Designing a minibinder against YhcF

YhcF is a bacterial DNA-binding transcriptional regulator of the GntR family. The sequence used here may be a single domain of it.

Target: MNFDSNKPIYLQIADVICEKILSGEYLPDSRIPSVREYGADIGVNPNTVMRTYEKLTTDGVIYNKRGIGYFISPEAKKLVLENERKEFLENEWPAIARRIALLDIDKSMLKI

The starting design was a 92-residue minibinder: GETIMEVVLRFIRERIREIAKEEGKYNEEDIEKIAKSFEKGFNPRFEKLEKYFSPEKAEEILKRLLKENPEILLDDLVFDLYIELMREKAAQ

This is the structural model for those sequences.
């Protein structure tokens, strides 16, 4: 797994998990890998994965079943979608729109 | 006969029933849902190991791991079995 140097690794892992939730790879109440399992799979220190899981738990995206493991919250897709839409519309789209204008790109050139 | 994954699922169900009794949680429907989620996540891993190891070998390792760490998280128990089998396979 390749990480961007401009963002903390634990947040990039959170992004990947959220993408799997949005795509339907991770379904509500389904199990996700343990901290140790995930760290081994992607070659990351378990402490970093633990930080990701703590963030996602605090955000309500995943939850822990004591003695068993971590699971996707029933509300996860809604929460992730709401946050991702907000981030895209507030921060990413304005930058893209500026470049579209600077590059003189017409709407007909956009394949949407 | 029983597969490695079937041995693992038996241990998973037994452990969850113990937790359920202690905490007053998880009816049989809940236990089966949890077991199915473990199966979905782990079956591709253990399926590849079936031709290298007997289910009796997997059961022996699981019993030893539980004896060594009775408080082991269920996730970690199953993962440690997989890692130990993978290491033994690599040593062959």
């Amino acid at each position: 797994m390749n990480f961007d140097s401009n963002k903390p690794i634990y947040l990039q892992i959170a992004d990947v998990i959220c993408e799997k939730i949005l795509s339907g790879e991770y379904l509500p109440d389904s199990r996700i890998p343990s901290v140790r399992e995930y760290g081994a799979d992607i070659g990351v220190n378990p402490n970093t994965v633990m930080r990701t899981y703590e963030k996602l738990t605090t955000d309500g995206v995943i939850y822990n079943k004591r003695g068993i493991g971590y699971f996707i919250s029933p509300e996860a897709k809604k929460l992730v979608l709401e946050n991702e839409r907000k981030e895209f519309l507030e921060n990413e789209w304005p930058a893209i729109a500026r470049r579209i204008a600077l590059l003189d790109i017409d709407k007909s050139m956009l394949k949407i | 006969g029983e597969t490695i994954m079937e041995v693992v699922l038996r241990f998973i169900r037994e452990r969850i029933r113990e937790i359920a009794k202690e905490e007053g949680k998880y009816n049989e429907e809940d236990i089966e849902k949890i077991a199915k989620s473990f199966e979905k996540g782990f079956n591709p891993r253990f399926e590849k190991l079936e031709k290298y190891f007997s289910p009796e070998k997997a059961e022996e390792i699981l019993k030893r791991l539980l004896k060594e760490n009775p408080e082991i998280l269920l996730d970690d128990l199953v993962f440690d079995l997989y890692i130990e089998l993978m290491r033994e396979k690599a040593a062959q």

The site on the target included a helix carrying Arg36, Glu37 and Asp41, a loop with Arg31 and Ser34, and a strand-and-turn segment from Lys65 to Phe71. All structures and binding effects here were computed and would need experiments to confirm them. Each trial mutated the binder's baseline, the best design up to that point.

The first trial was Phe38Met, in the binder's second helix, where the ring lay against target Arg31 and Ile68. The model suggested that recognition was essentially unaffected, so the baseline stayed. Methionine kept the Arg31 contact but lost Ile68, as did binder Tyr26. A flexible hydrophobic chain was apparently an adequate substitute.

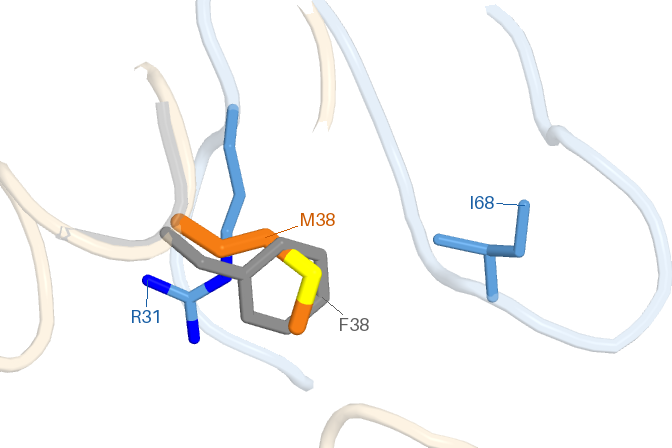
Phe38Met beside target Arg31 and Ile68, with the old side chain gray, the new one orange and target residues blue. These views use one predicted model apiece and draw its polar contacts as dashes; the discussion ignores those that don't recur across predictions.

Ile19Ala changed a first-helix residue that rested on target Gly67 and Ile68. Its predicted effect was to weaken binding greatly, and it was dropped. Alanine only grazed Ile68, and binder Tyr26 and Ile34 lost hold of that residue too. Ile19 probably supported a whole hydrophobic cluster around it.

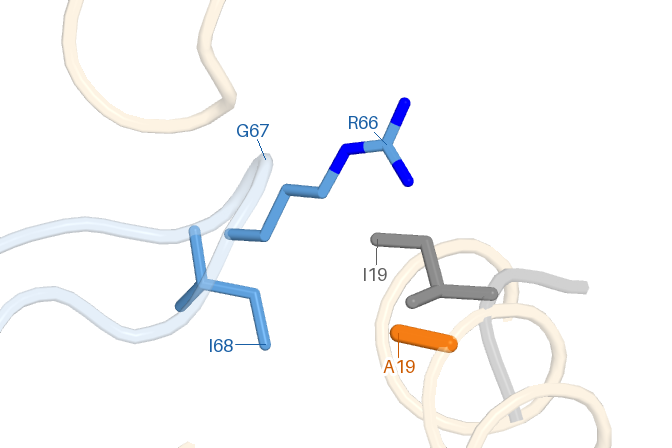
Ile19Ala with target Arg66, Gly67 and Ile68.

Next came Glu23Asp/Leu74Phe. Glu23 brushed target Arg66, while Leu74, in the fourth helix, touched target Ile68 and made a backbone hydrogen bond with Gly67. Predicted engagement waned, and the pair was discarded. Asp23 had no lasting contact, Phe74's backbone bond moved to Ile68, and binder Ser37 lost its hydrogen bond to the target Arg31 backbone. The larger ring may have shifted the fit, though neither mutation was tested alone.

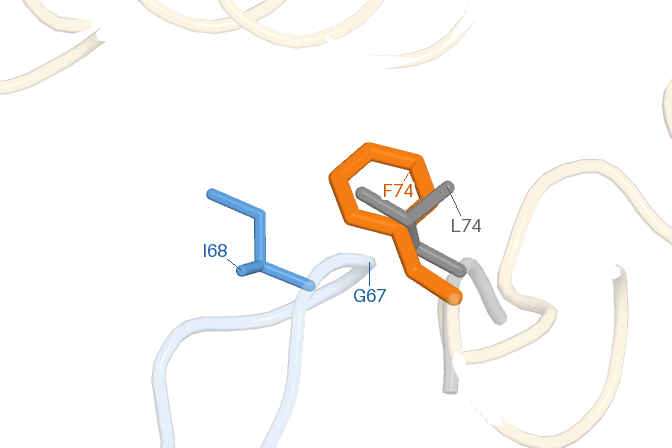
Leu74Phe with target Gly67 and Ile68.

Lys40Val replaced a second-helix residue that just reached target Leu27. The variant looked neither better nor worse in the model, and the baseline stood. Valine made no stable contact, and binder Ser37's hydrogen bond disappeared again, suggesting that neither interaction was essential.

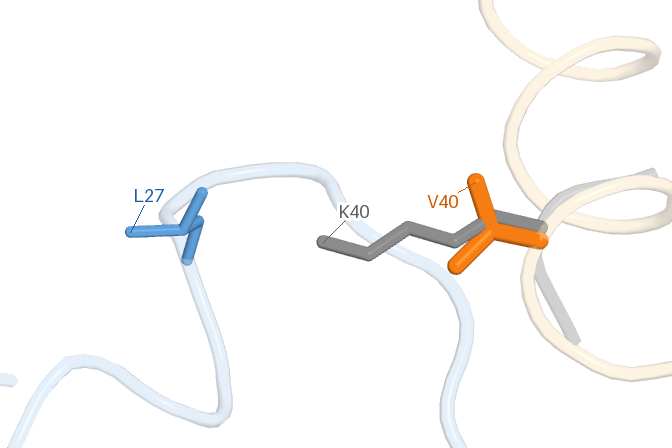
Lys40Val near target Leu27.

Phe38Trp/Asp75Leu altered the ring against target Arg31 and Ile68, along with a fourth-helix aspartate that formed a salt bridge with target Arg31, touched Ser34 and bonded backbone to backbone with Ile68. The computed call was far worse, and the pair was rejected. The binder could not be placed reliably, leaving no contacts to interpret. Crowding near Arg31 and the lost charge were both plausible causes.

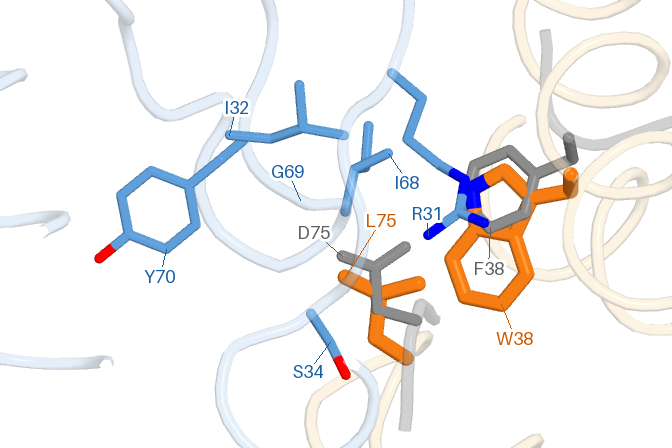
Asp75Leu and Phe38Trp with target Arg31, Ser34 and Ile68.

Phe38Asp/Phe79Trp changed the same ring and another, in the fourth helix, that lay against target Arg36 and Glu37. Predicted affinity fell steeply, so neither was kept. Again no trustworthy complex emerged. Burying a charge beside target Ile68 could have been costly, but the tryptophan might also have been responsible.

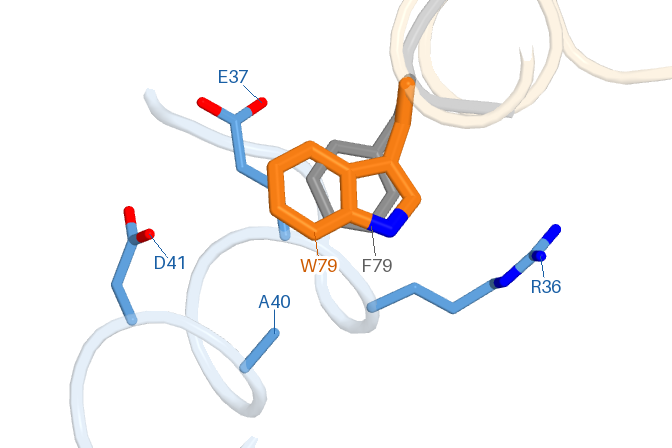
Phe79Trp with target Arg36, Glu37, Ala40 and Asp41.

Glu23Lys/Gly41Tyr replaced residues in faint contact with target Arg66 and Arg31, respectively. The model suggested that this severely hindered recognition, and the baseline was retained. Lys23 put a positive charge near Arg66. Tyr41 reached target Pro33 and hydrogen-bonded to target Asp41, but binder Arg45 lost its salt bridge with target Glu37, and binder Ile16 lost target Ile68. Repulsion, added bulk or both may have outweighed the new contacts.

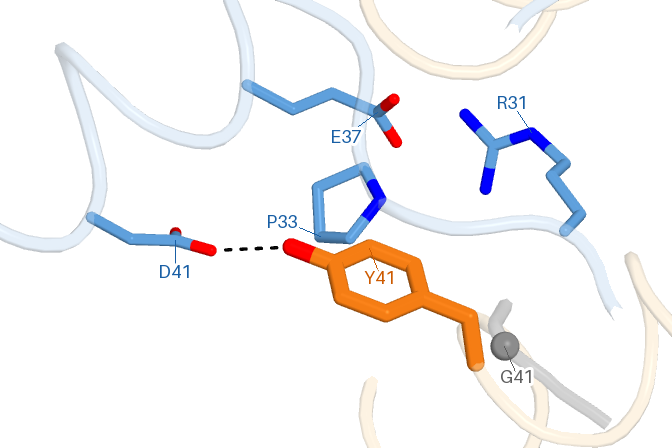
Gly41Tyr with target Arg31, Pro33, Glu37 and Asp41.

Phe38Tyr/Asp80Ser revisited the ring against target Arg31 and Ile68 and changed a fourth-helix aspartate that formed a salt bridge with target Arg36. The pair left predicted binding about as it was and was not adopted. Tyrosine kept both contacts and added a hydrogen bond to the Ile68 backbone, while serine hydrogen-bonded to Arg36. Either both were tolerated or their effects cancelled.

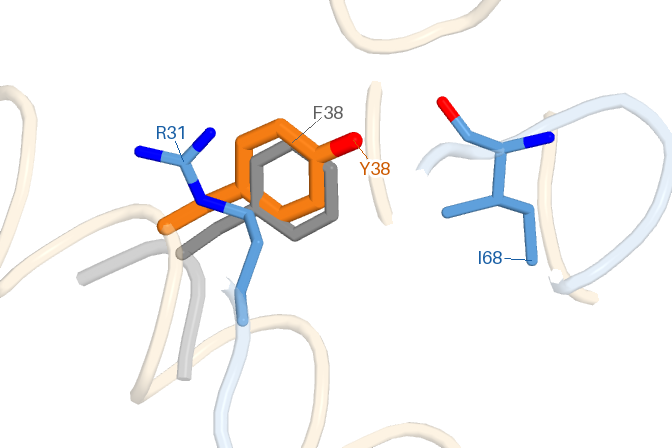
Phe38Tyr with target Arg31 and Ile68.

In Leu73Thr/Ile83Met, the loop residue Leu73 sat against target Gly67, while Ile83, in the fourth helix, had no persistent target contact. Modelled engagement intensified, and this became the baseline. Thr73 still met Gly67, and Met83 stayed clear of the target. Binder Asp75 gained contact with target Gly69, while binder Arg45 lost its packing against target Glu37. These small shifts did not explain the gain or show which mutation supplied it.

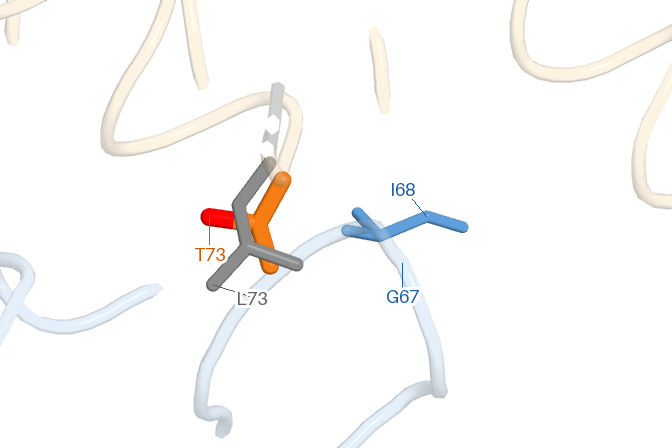
Leu73Thr with target Gly67 and Ile68.

Glu23Lys/Asp75His followed. Glu23 skimmed target Arg66, and Asp75 now touched target Ser34 and Gly69 while keeping its backbone bond to Ile68. The variant looked like a much poorer binder in the model and was set aside. Lys23 again brought like charges together. Histidine added hydrogen bonds to target Arg31 and the Ile32 backbone and packed more widely, so its contacts gave no obvious reason for the drop.

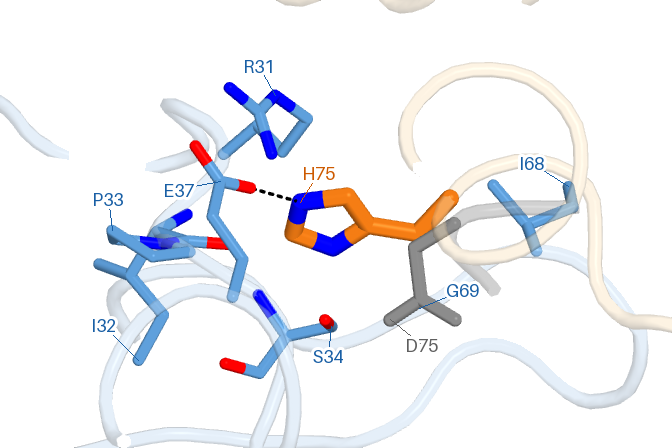
Asp75His with target Arg31, Ile32, Ser34, Ile68 and Gly69.

Asp75His was then tried alone, replacing the same aspartate beside target Ser34, Ile68 and Gly69. The computed verdict was far worse, and it was rejected. Histidine made the same contacts as before, so the loss did not require Lys23. Its ring may have been too large for the space, with the extra contacts reflecting crowding.

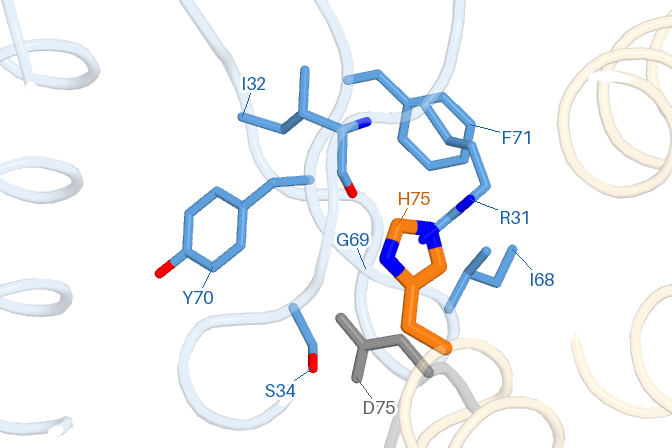
Asp75His alone with target Arg31, Ile32, Ser34, Ile68 and Gly69.

Asp75Val/Asp80Met changed that aspartate and the one paired with target Arg36. Predicted affinity declined sharply, and the baseline held. Valine touched target Arg31 and Ser34 and kept the backbone bond, while methionine hardly reached Arg36. Two hydrophobic groups probably suited this polar surface poorly, though their effects could not be separated.

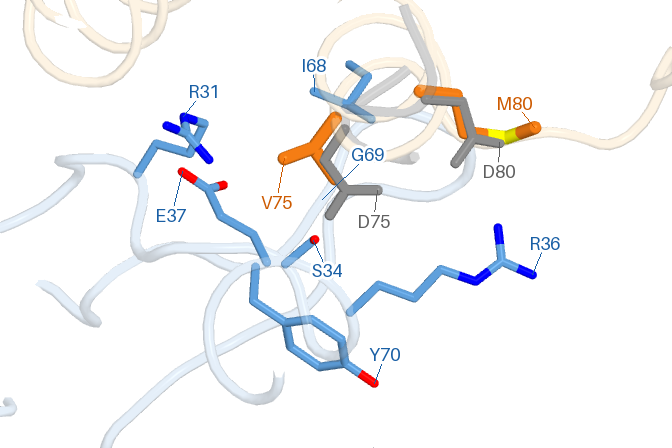
Asp75Val and Asp80Met with target Arg31, Ser34, Arg36 and Ile68.

Asp75Ser was another single mutation of the residue beside target Ser34, Ile68 and Gly69. The model suggested that it enhanced recognition, making it the new baseline. Serine kept the backbone bond and added hydrogen bonds to target Arg31 and the Ile68 backbone. A small hydroxyl could plausibly satisfy these partners without histidine's bulk, something leucine and valine could not do.

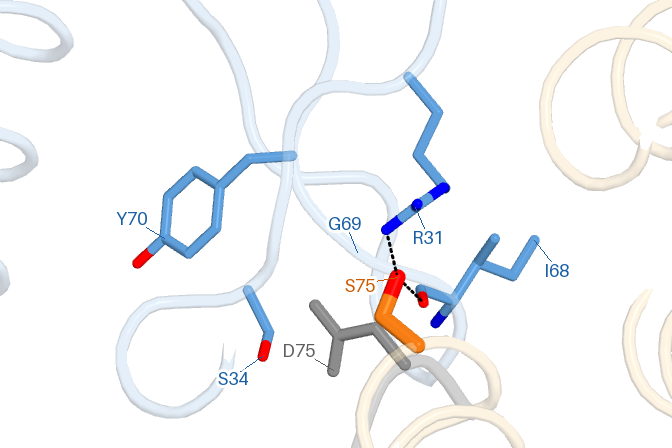
Asp75Ser with target Arg31, Ser34, Ile68 and Gly69.

Phe42Glu replaced a second-helix ring lying against target Arg31 and Glu37. Predicted binding was left much as it was, and phenylalanine stayed. Glutamate formed a salt bridge with Arg31 but sat near the negative Glu37, and binder Arg45 lost its bridge to target Asp41. The gains and losses may have balanced.

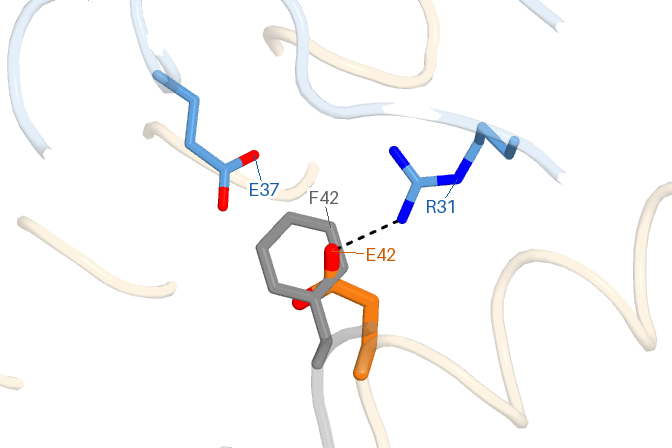
Phe42Glu with target Arg31 and Glu37.

Ile34Met/Phe42Arg changed that ring together with a second-helix isoleucine touching target Lys65, Ile68 and Phe71. Computed engagement weakened, so the pair was dropped. Arg42 formed a salt bridge with Glu37 but lost Arg31, Met34 lost Phe71, and binder Tyr26 lost Ile68. Looser hydrophobic packing may have outweighed the new charge pair.

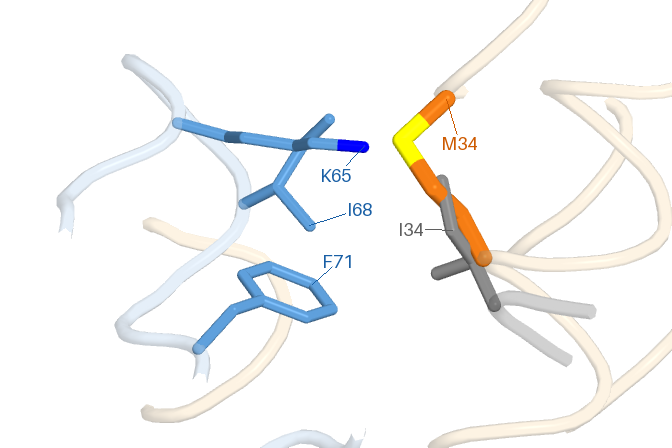
Ile34Met with target Lys65, Ile68 and Phe71.

Ile16Trp/Phe79Tyr altered a first-helix residue against target Ile68 and the ring against target Glu37. The variant looked like a worse binder in the model and was not kept. Both new residues retained those contacts, but binder Ile19 and Tyr26 lost Ile68. Tryptophan may have displaced its neighbors, although a role for Tyr79 could not be excluded.

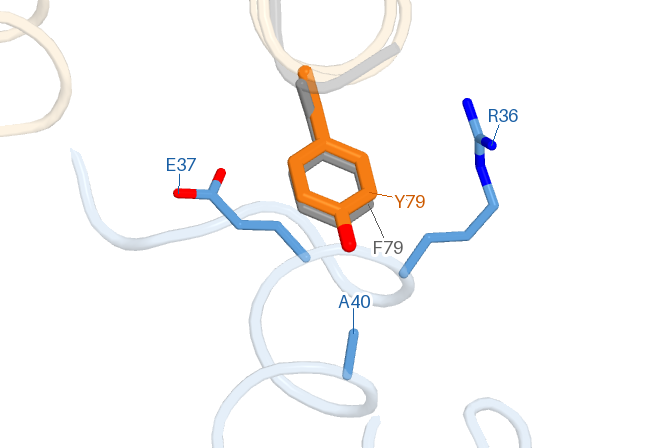
Phe79Tyr with target Arg36, Glu37 and Ala40.

The best design overall carried Leu73Thr/Asp75Ser/Ile83Met. It was predicted to bind far better than the start, with a confidently modelled interface.

Final design: GETIMEVVLRFIRERIREIAKEEGKYNEEDIEKIAKSFEKGFNPRFEKLEKYFSPEKAEEILKRLLKENPEITLSDLVFDLYMELMREKAAQ

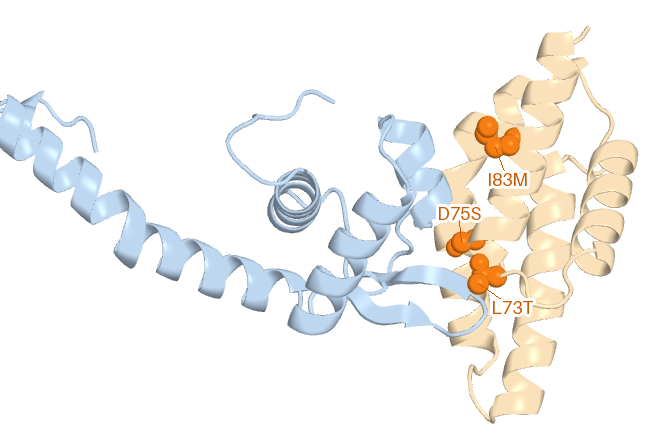
The whole final complex, with the target pale blue, the binder pale orange and side chains that differ from the start as orange spheres.

The predictions favor a snug hydrophobic cluster around target Ile68, built from binder Ile16, Ile19, Tyr26, Ile34, Phe38 and Leu74, with methionine or tyrosine also workable at 38. Binder positions 74 and 75 supply backbone hydrogen bonds to target Gly67 and Ile68, and 75 does best with a small polar serine that also reaches target Arg31. Thr73 and Met83 are favored as a pair. Along the target's helix, the preferred design sets binder Asp76 and Asp80 against Arg36, and binder Arg45 against Glu37 and Asp41, while binder positions 40 and 42 allow some variation.

The clearest things to avoid are alanine at binder position 19 and histidine at 75. Evidence from paired mutations also cautions against bulkier rings around target Ile68, aspartate at binder 38, tyrosine at binder 41, hydrophobic residues at binder 75 and 80, and a positive charge facing target Arg66.